The target is ribosomal RNA large subunit methyltransferase H from Veillonellaceae.

Target sequence: MKYHIITIGKIKEAYLTAGMNEFLKRMKPFAQVEITVLAEEKMPARPSPAEKMQVLEKEGAKMSAHIRDTSYIYALDVQGRLLSSECLAAQMEEKSVHGYSEFTFIIGGPFGLAESVRTRAHQCISFGRMTFTHQMMRLLLLEQLYRVNKIQRHEPYHW

Starting binder sequence: GKSRKEEEIDELFDRRLDADEEMLEAFNEMYERGGMSEEEEKAFQKEVEAFWKEFVAALKEARAR

Co-folded model of the target and the binder:
């Protein structure tokens, strides 16, 4: 299974880096995980709504340029469709049968995610309604992908 | 195959993941039942942060033994 994570900004906390590396190490024999970390776009100190939108869309255009045509695209959004690890695993299995060879996960930066990216994604999803920082969301996403990988290796599912 | 120590570290990792899942499920159930105040959400966010700091620390300690 190939996962591509597109995200904004560097991790600033050592525990987050360490936690992510634990999942990556354990997934390595069973999955290819590529993480693309893009620079945050500069936001004016007191942006108008139009200036904010322009900065977000510039950021979103860079993210979209890294999306491959053969991937199924999930955008992480706290208001997106709630998915359990089990439901996500089932979706990925279905999409793989229908020709998708890569799953792309998009995590917006501190200012949010461009509407053009939300529209470009096949689904906007959430793992819970609680808001977390975009840095913590990277760790939580890897946890979910690790759980998905374990479910896909163990048949039947946990139901 | 895996060494005995590697197996013990992986078992600790899995137990901590189970605890994390239980913690997040409990928080989501509270949210669904009646929502949470902004103050309660912030407290839970800090609990999640603390859990992951402890998770990483526990793995580091186990490897050092």
């Amino acid at each position: 299974m190939k996962y591509h994570i597109i995200t904004i900004g560097k991790i600033k906390e050592a525990y987050l880096t360490a936690g992510m590396n634990e999942f990556l190490k354990r997934m390595k024999p069973f999955a290819q995980v590529e993480i693309t970390v893009l620079a945050e776009e500069k936001m004016p100190a007191r942006p108008s709504p139009a200036e904010k939108m322009q900065v977000l869309e510039k950021e979103g255009a860079k993210m979209s340029a890294h999306i491959r045509d053969t991937s199924y695209i999930y955008a992480l959004d706290v208001q997106g469709r709630l998915l359990s690890s089990e439901c996500l695993a089932a979706q990925m299995e279905e999409k793989s049968v229908h020709g998708y060879s890569e799953f792309t996960f998009i995590i917006g930066g501190p200012f949010g995610l461009a509407e053009s990216v939300r529209t470009r994604a096949h689904q906007c999803i959430s793992f819970g309604r609680m808001t977390f920082t975009h840095q913590m969301m990277r760790l939580l996403l890897l946890e979910q992908l690790y759980r998905v990988n374990k479910i896909q290796r163990h048949e039947p599912y946990h139901w | 195959g895996k060494s005995r120590k590697e197996e013990e570290i992986d078992e600790l990792f899995d137990r901590r993941l189970d605890a994390d899942e239980e913690m997040l499920e409990a928080f989501n159930e509270m949210y669904e039942r009646g929502g949470m105040s902004e103050e309660e959400e912030k407290a839970f966010q800090k609990e999640v942060e603390a859990f992951w700091k402890e998770f990483v620390a526990a793995l580091k300690e186990a490897r050092a033994r």

Every structure and outcome here is computed rather than measured, with each effect drawn from a comparison of predicted complexes.

Round 1 makes the replacements F13M and L17T in the binder's first helix. Phe13 packs on target Glu22, Phe23, Arg26 and Tyr146, while Leu17 packs on target Phe23, Glu143 and Tyr146 and makes a backbone hydrogen bond to Arg147. Predicted binding is worse than that of the starting design, which stays the current lead. Met13 lets go of target Arg26, but Thr17 keeps its partners. Both side chains are smaller and may fill this partly aromatic patch less well.

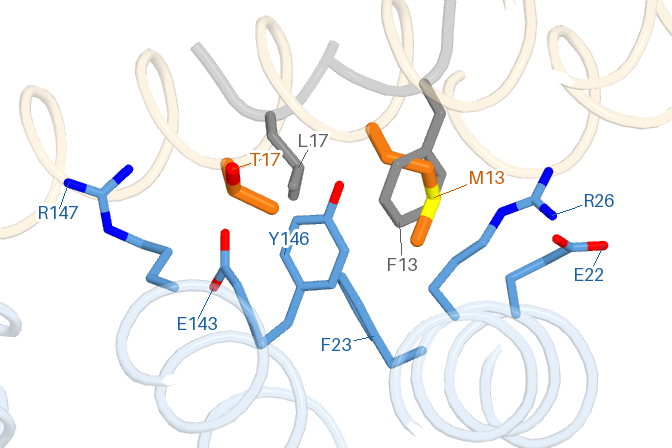
L17T and F13M near target Phe23, Arg26 and Tyr146, with old side chains gray, new ones orange and target residues blue. Each close-up shows one of several predicted models, with close polar atoms joined by dashes; some don't hold up in repeat predictions, and the text doesn't count them.

Round 2 tries Y31D and R63K. Binder Tyr31 rests on target Arg129, and binder Arg63 forms a salt bridge with target Glu22, close to the like charges of Lys25 and Arg26. With these replacements, the target is expected to find the binder a looser partner, so neither is kept. Lys63 preserves the bridge, whereas Asp31 only grazes target Arg129. Losing the ring's packing is the likelier cost, and an opposite charge does not appear to compensate.

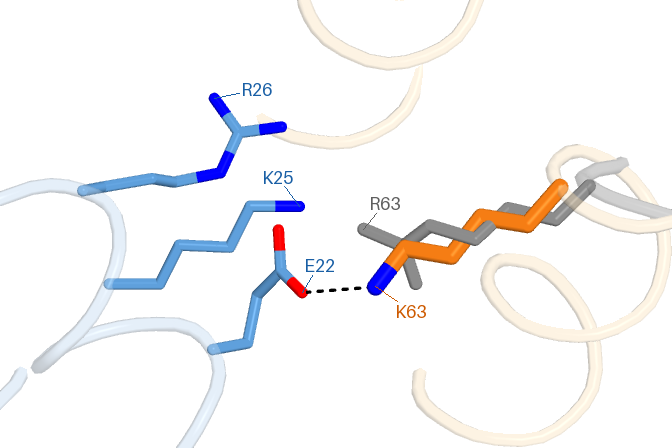
R63K beside target Glu22, Lys25 and Arg26.

Round 3 pairs N28Q with L59Y. Binder Asn28 skims the target loop from Phe127 to Arg129, and Leu59, in the binder's second helix, packs on target Glu22. If the binder takes these on, its predicted engagement is severely impaired, and both are dropped. Gln28 has no lasting contact, while Tyr59 adds a hydrogen bond to target Glu22. These small changes do not explain so large a loss.

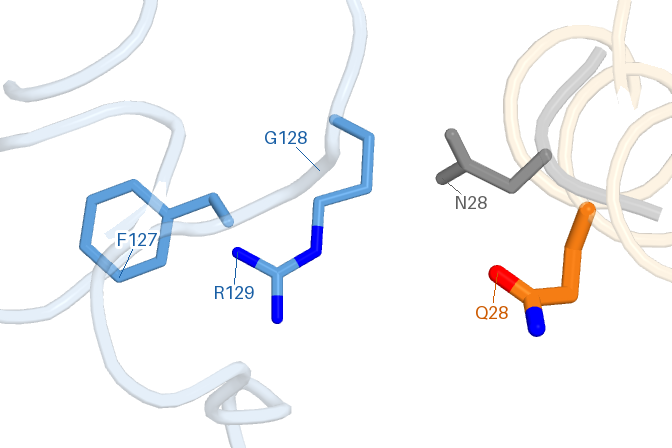
N28Q beside target Phe127, Gly128 and Arg129.

Round 4 brings E21N and E49Q. Binder Glu21 packs and forms a salt bridge with target Arg147, and binder Glu49 lies against target Tyr15. The variant loses predicted affinity and is set aside. Asn21 still touches the arginine but has no charge to pair with it, and Gln49 makes only glancing contact. The missing salt bridge is a plausible cause, though either replacement may contribute.

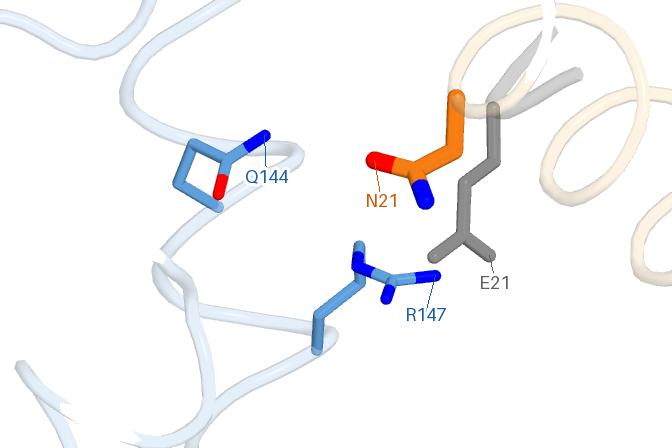
E21N near target Gln144 and Arg147.

Round 5 tests L17V and N28I. Binder Leu17 spans target Phe23, Glu143, Tyr146 and Arg147, while binder Asn28 brushes the loop around target Gly128. Modelled binding is worse than that of the current lead, which stands. Ile28 settles on target Gly128, but Val17 retains only Phe23. Valine is hydrophobic like leucine, yet is probably too short to span the site.

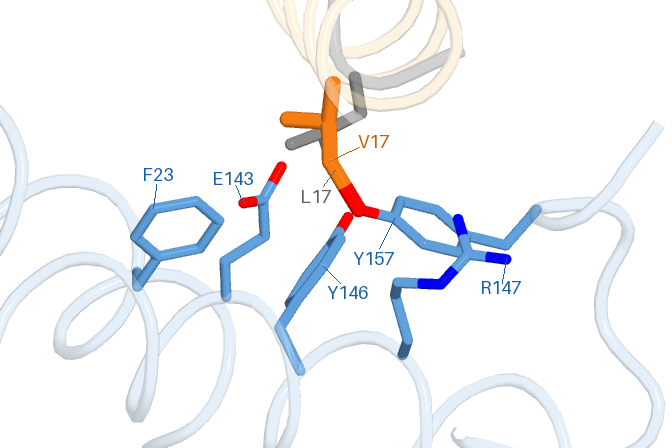
L17V among target Phe23, Glu143, Tyr146 and Arg147.

Round 6 combines D14E and F27G. Binder Asp14 has a salt bridge to target Lys150, and binder Phe27 packs on target Met130. The target is predicted to find this variant a tighter partner, and it becomes the current lead. Glu14 keeps the bridge and, one methylene longer, also reaches a hydrogen bond with target Tyr146. Gly27 nearly abandons target Met130, while binder Glu41 gains a hydrogen bond to target Thr131. The new polar contacts may outweigh the lost packing, but the two replacements cannot be credited separately.

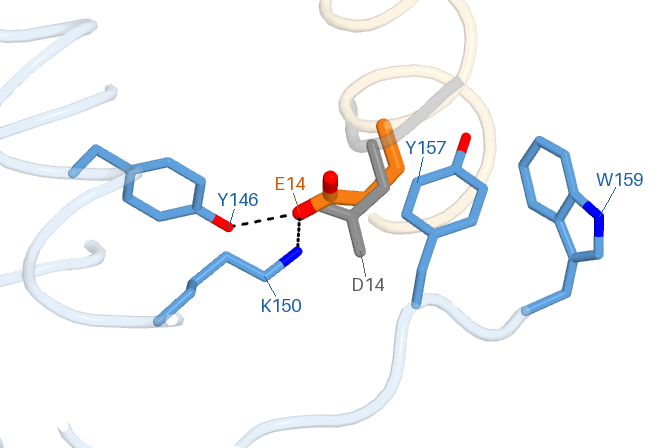
D14E near target Tyr146 and Lys150.

Round 7 introduces E11Q and L59E. Binder Glu11 has no regular partner on the target, and binder Leu59 leans on target Glu22. Engagement is predicted to suffer, so the current lead is unchanged. Gln11 stays out of contact. Glu59 forms a salt bridge with target Lys25 but sits near the like charge of Glu22, and binder Glu14 loses both of its polar links. Repulsion in place of packing may shift the binder unfavorably.

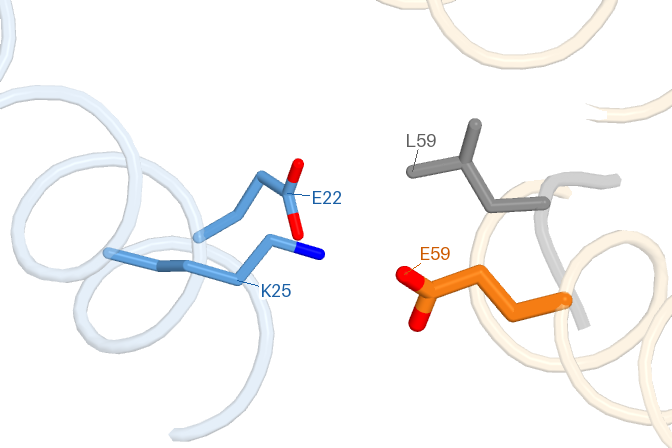
L59E near target Glu22 and Lys25, with the old binder laid onto the new pose.

Round 8 makes L17Y and E41D. Binder Leu17 sits against target Phe23, Glu143, Tyr146 and Arg147, and binder Glu41 packs on target Met130 and hydrogen-bonds to Thr131. The variant loses a great deal of computed affinity and is discarded. Tyr17 gives up target Phe23 and the backbone bond to Arg147. Asp41 keeps its bonds to target Thr131 but leaves Met130. A ring that fits poorly in leucine's space is one likely reason.

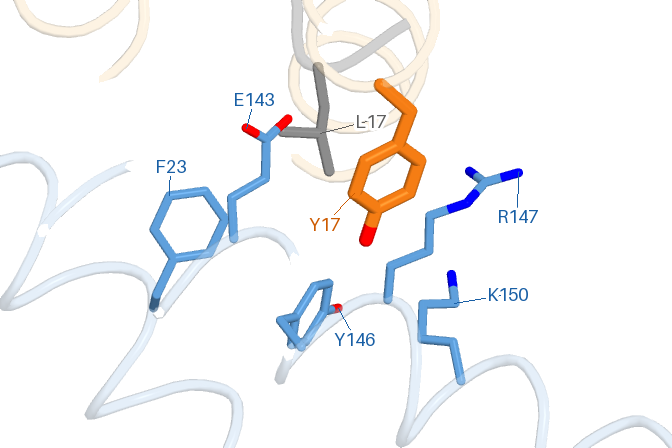
L17Y among target Phe23, Glu143, Tyr146 and Arg147.

Round 9 tries E11P and E21A. Binder Glu11 lies outside the interface, while binder Glu21 pairs with target Arg147. Predicted binding falls below that of the current lead, and neither replacement stays. Ala21 loses both the packing and the salt bridge, which, together with round 4, suggests that an acid is useful here. Pro11 makes no steady contact, but proline can disrupt a helix and may share the blame.

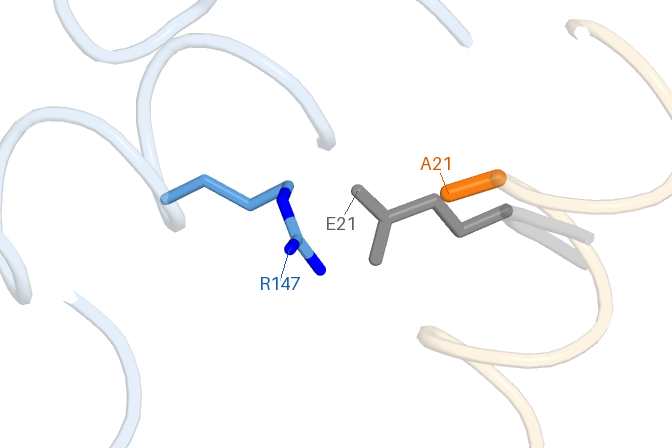
E21A opposite target Arg147.

Round 10 pairs E11K with L17H. Binder Glu11 has no stable target contact, whereas binder Leu17 packs on target Phe23, Glu143 and Tyr146 and bonds to Arg147. The target is expected to find this a far looser partner, and the pair is rejected. Lys11 finds no partner, His17 holds only target Arg147, and binder Glu14 loses its links to target Tyr146 and Lys150. A polar ring probably substitutes poorly for leucine's nonpolar surface.

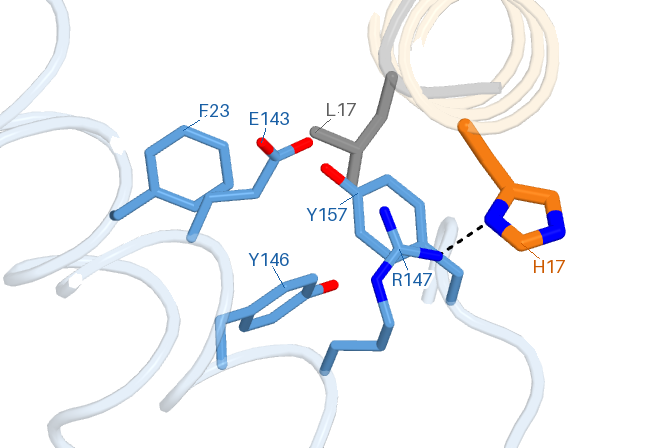
L17H near target Phe23, Glu143, Tyr146 and Arg147.

Round 11 tests R15F and E41Y. Binder Arg15 makes no consistent contact, and binder Glu41 engages target Met130 and Thr131. If the binder adopts both, its modelled engagement is greatly impaired, so the current lead remains. The variant's placement on the target is too uncertain to read contacts from. Tyrosine might disturb the hydrogen bonding at target Thr131, but that is conjecture.

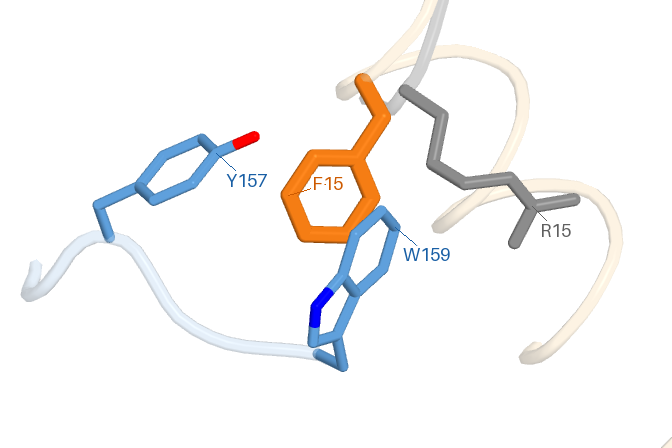
R15F near target Tyr157 and Trp159, with the variant laid onto the earlier design's pose.

Round 12 brings Q45E and K53L. Binder Gln45 hydrogen-bonds to target Thr131, including its backbone, and packs on Phe132, while binder Lys53 rests on target Tyr15. The variant loses predicted affinity and is not kept. Leu53 maintains its contact, but Glu45 leaves the loop for target Met136. Glutamine's amide can donate hydrogen bonds and a carboxylate cannot, which may explain the loss.

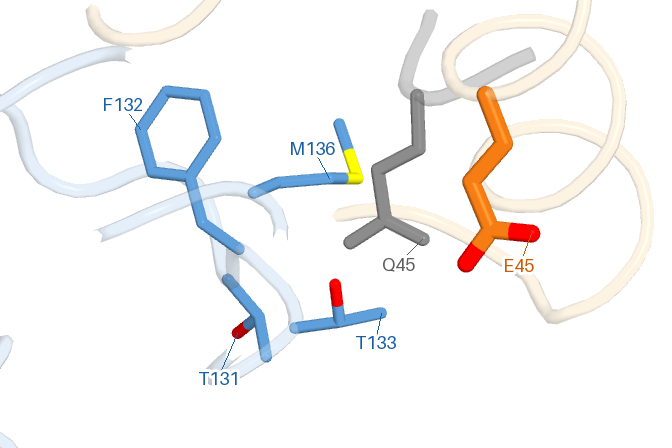
Q45E near target Thr131, Phe132 and Met136.

Round 13 combines F13L and L17Q. Both original binder residues pack on target Phe23 and Tyr146, with Phe13 also covering Glu22 and Arg26, and Leu17 also reaching Glu143 and Arg147. Computed binding is much worse than that of the current lead, and both replacements are dropped. Leu13 retains only target Phe23 and Arg26, and Gln17 only Arg147. With binder Glu14 also detached, target Tyr146 loses all three neighbors, suggesting that the hydrophobic pair supports the nearby polar contacts.

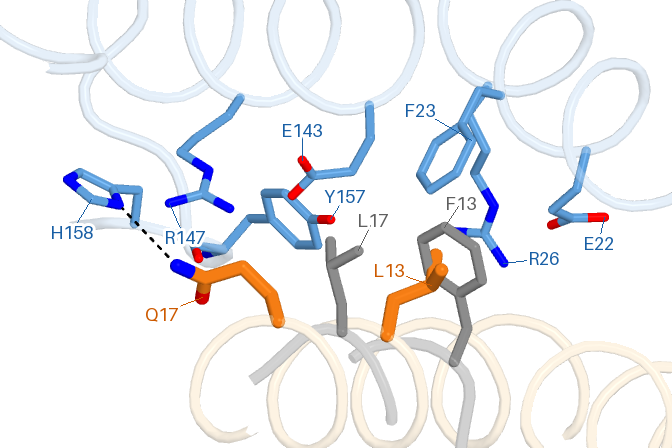
L17Q and F13L near target Glu22, Phe23, Arg26, Glu143 and Arg147.

Round 14 introduces V48I and L59D. Binder Val48 packs on target Phe132 and Met136, and binder Leu59 on target Glu22. The target is predicted to hold this variant more loosely, so the current lead stands. Ile48 keeps only target Met136, and Asp59 falls out of contact. As in round 7, an acid seems ill suited to facing target Glu22, although the bulkier isoleucine could also matter.

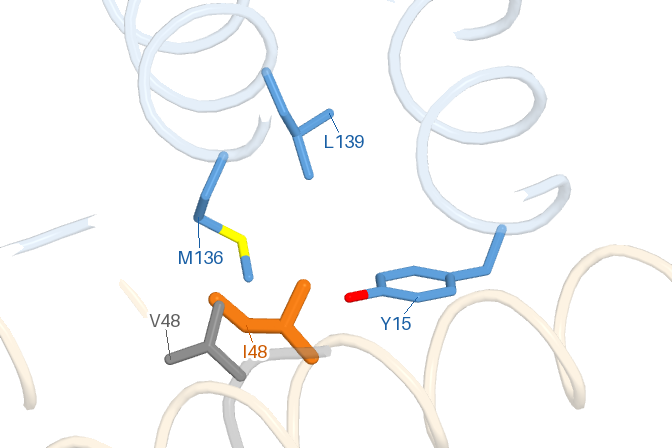
V48I near target Tyr15, Met136 and Leu139, with the old binder laid onto the new pose.

Round 15 makes I9Q and E49D. Binder Ile9 just brushes target Arg26, and binder Glu49 packs on target Tyr15. Engagement is predicted to be sharply impaired, and neither is retained. Gln9 still grazes the arginine, and Asp49 even adds a hydrogen bond to the tyrosine. The contacts do not account for the result, though aspartate is generally less favorable in helices than glutamate.

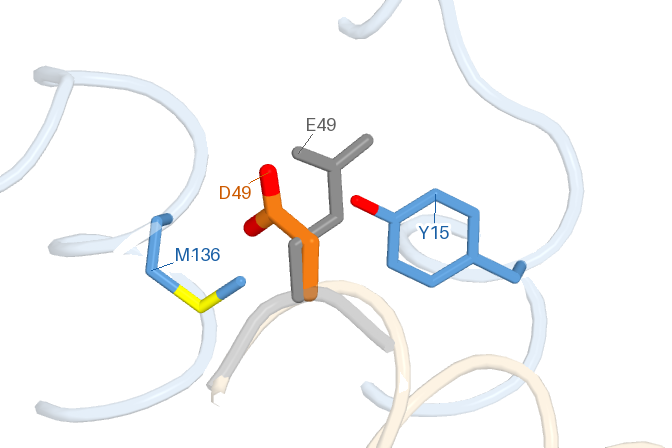
E49D beside target Tyr15 and Met136.

Round 16 tries S37T and V56M. Ser37, in the binder's connecting loop, has no steady target contact, and binder Val56 touches target Ala18. The variant gains predicted affinity and becomes the current lead. Thr37 remains off the interface, while Met56 spreads over target Tyr15, Ala18 and Gly19, although binder Glu49 slips off Tyr15. Alanine and glycine leave room on a helix surface that a long, flexible side chain can fill. This makes methionine the likelier contributor, though it is not tested alone.

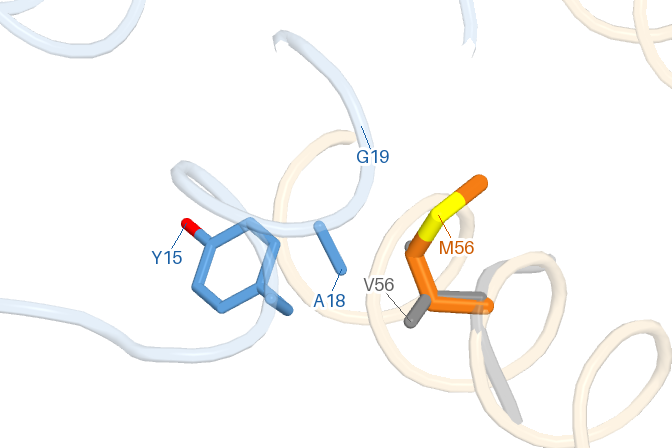
V56M against target Tyr15, Ala18 and Gly19.

Round 17 pairs D20H with L24M. Binder Asp20 sits near the like charge of target Glu143, and binder Leu24 lightly touches target Phe132, Leu140 and Glu143. Predicted binding is better than that of the current lead, so both replacements are kept. His20 hydrogen-bonds to target Glu143, and Met24 packs on target Phe132. Relief of repulsion and closer packing could each contribute.

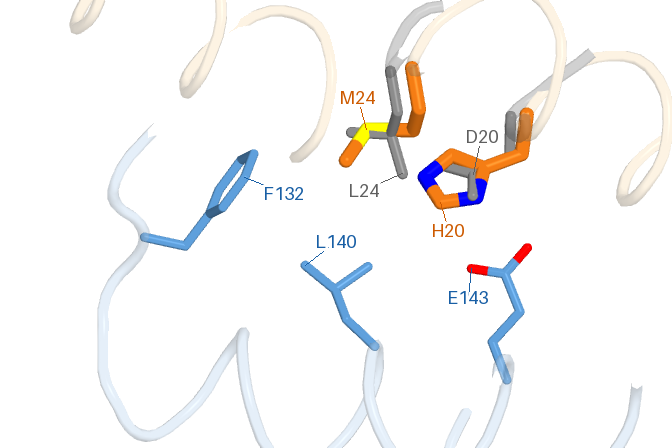
L24M and D20H near target Phe132, Leu140 and Glu143.

The best design overall carries D14E, D20H, L24M, F27G, S37T and V56M. Its interface is predicted with confidence, and its computed binding is far better than that of the starting design.

Final binder sequence: GKSRKEEEIDELFERRLDAHEEMMEAGNEMYERGGMTEEEEKAFQKEVEAFWKEFMAALKEARAR

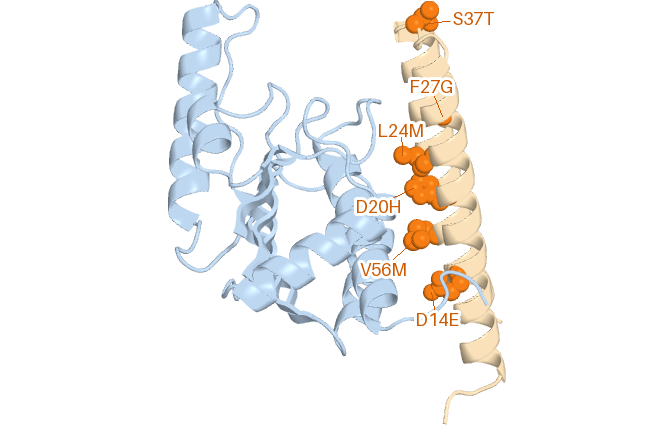
The final complex, with the target pale blue, the binder pale orange and side chains that differ from the start shown as orange spheres.

On the binder's first helix, the predictions favor Phe13 and Leu17 against target Phe23 and Tyr146. Every variant with a shorter, polar or aromatic residue at position 17 fares worse, though each carries a second replacement. Around this hydrophobic center, the favored design complements the target's charges: binder Asp10 meets Arg26, Glu14 meets Lys150 and Tyr146, and Glu21 meets Arg147. Position 20, facing target Glu143, appears to prefer a hydrogen bond donor to an acid.

At the target loop from Arg129 to Phe132, the models favor packing from binder Met24, Tyr31, Met36, Phe44 and Val48, with Glu41 and Gln45 hydrogen-bonding to target Thr131. Further along, binder Trp52, never varied, covers target Tyr15, Phe23, Met136 and Leu139, and a long nonpolar residue at position 56 suits target Ala18 and Gly19. The predictions argue against acids at binder positions 31, 45 and 59, against removing the charge at 21, and against assuming that one extra hydrogen bond or salt bridge makes a better design.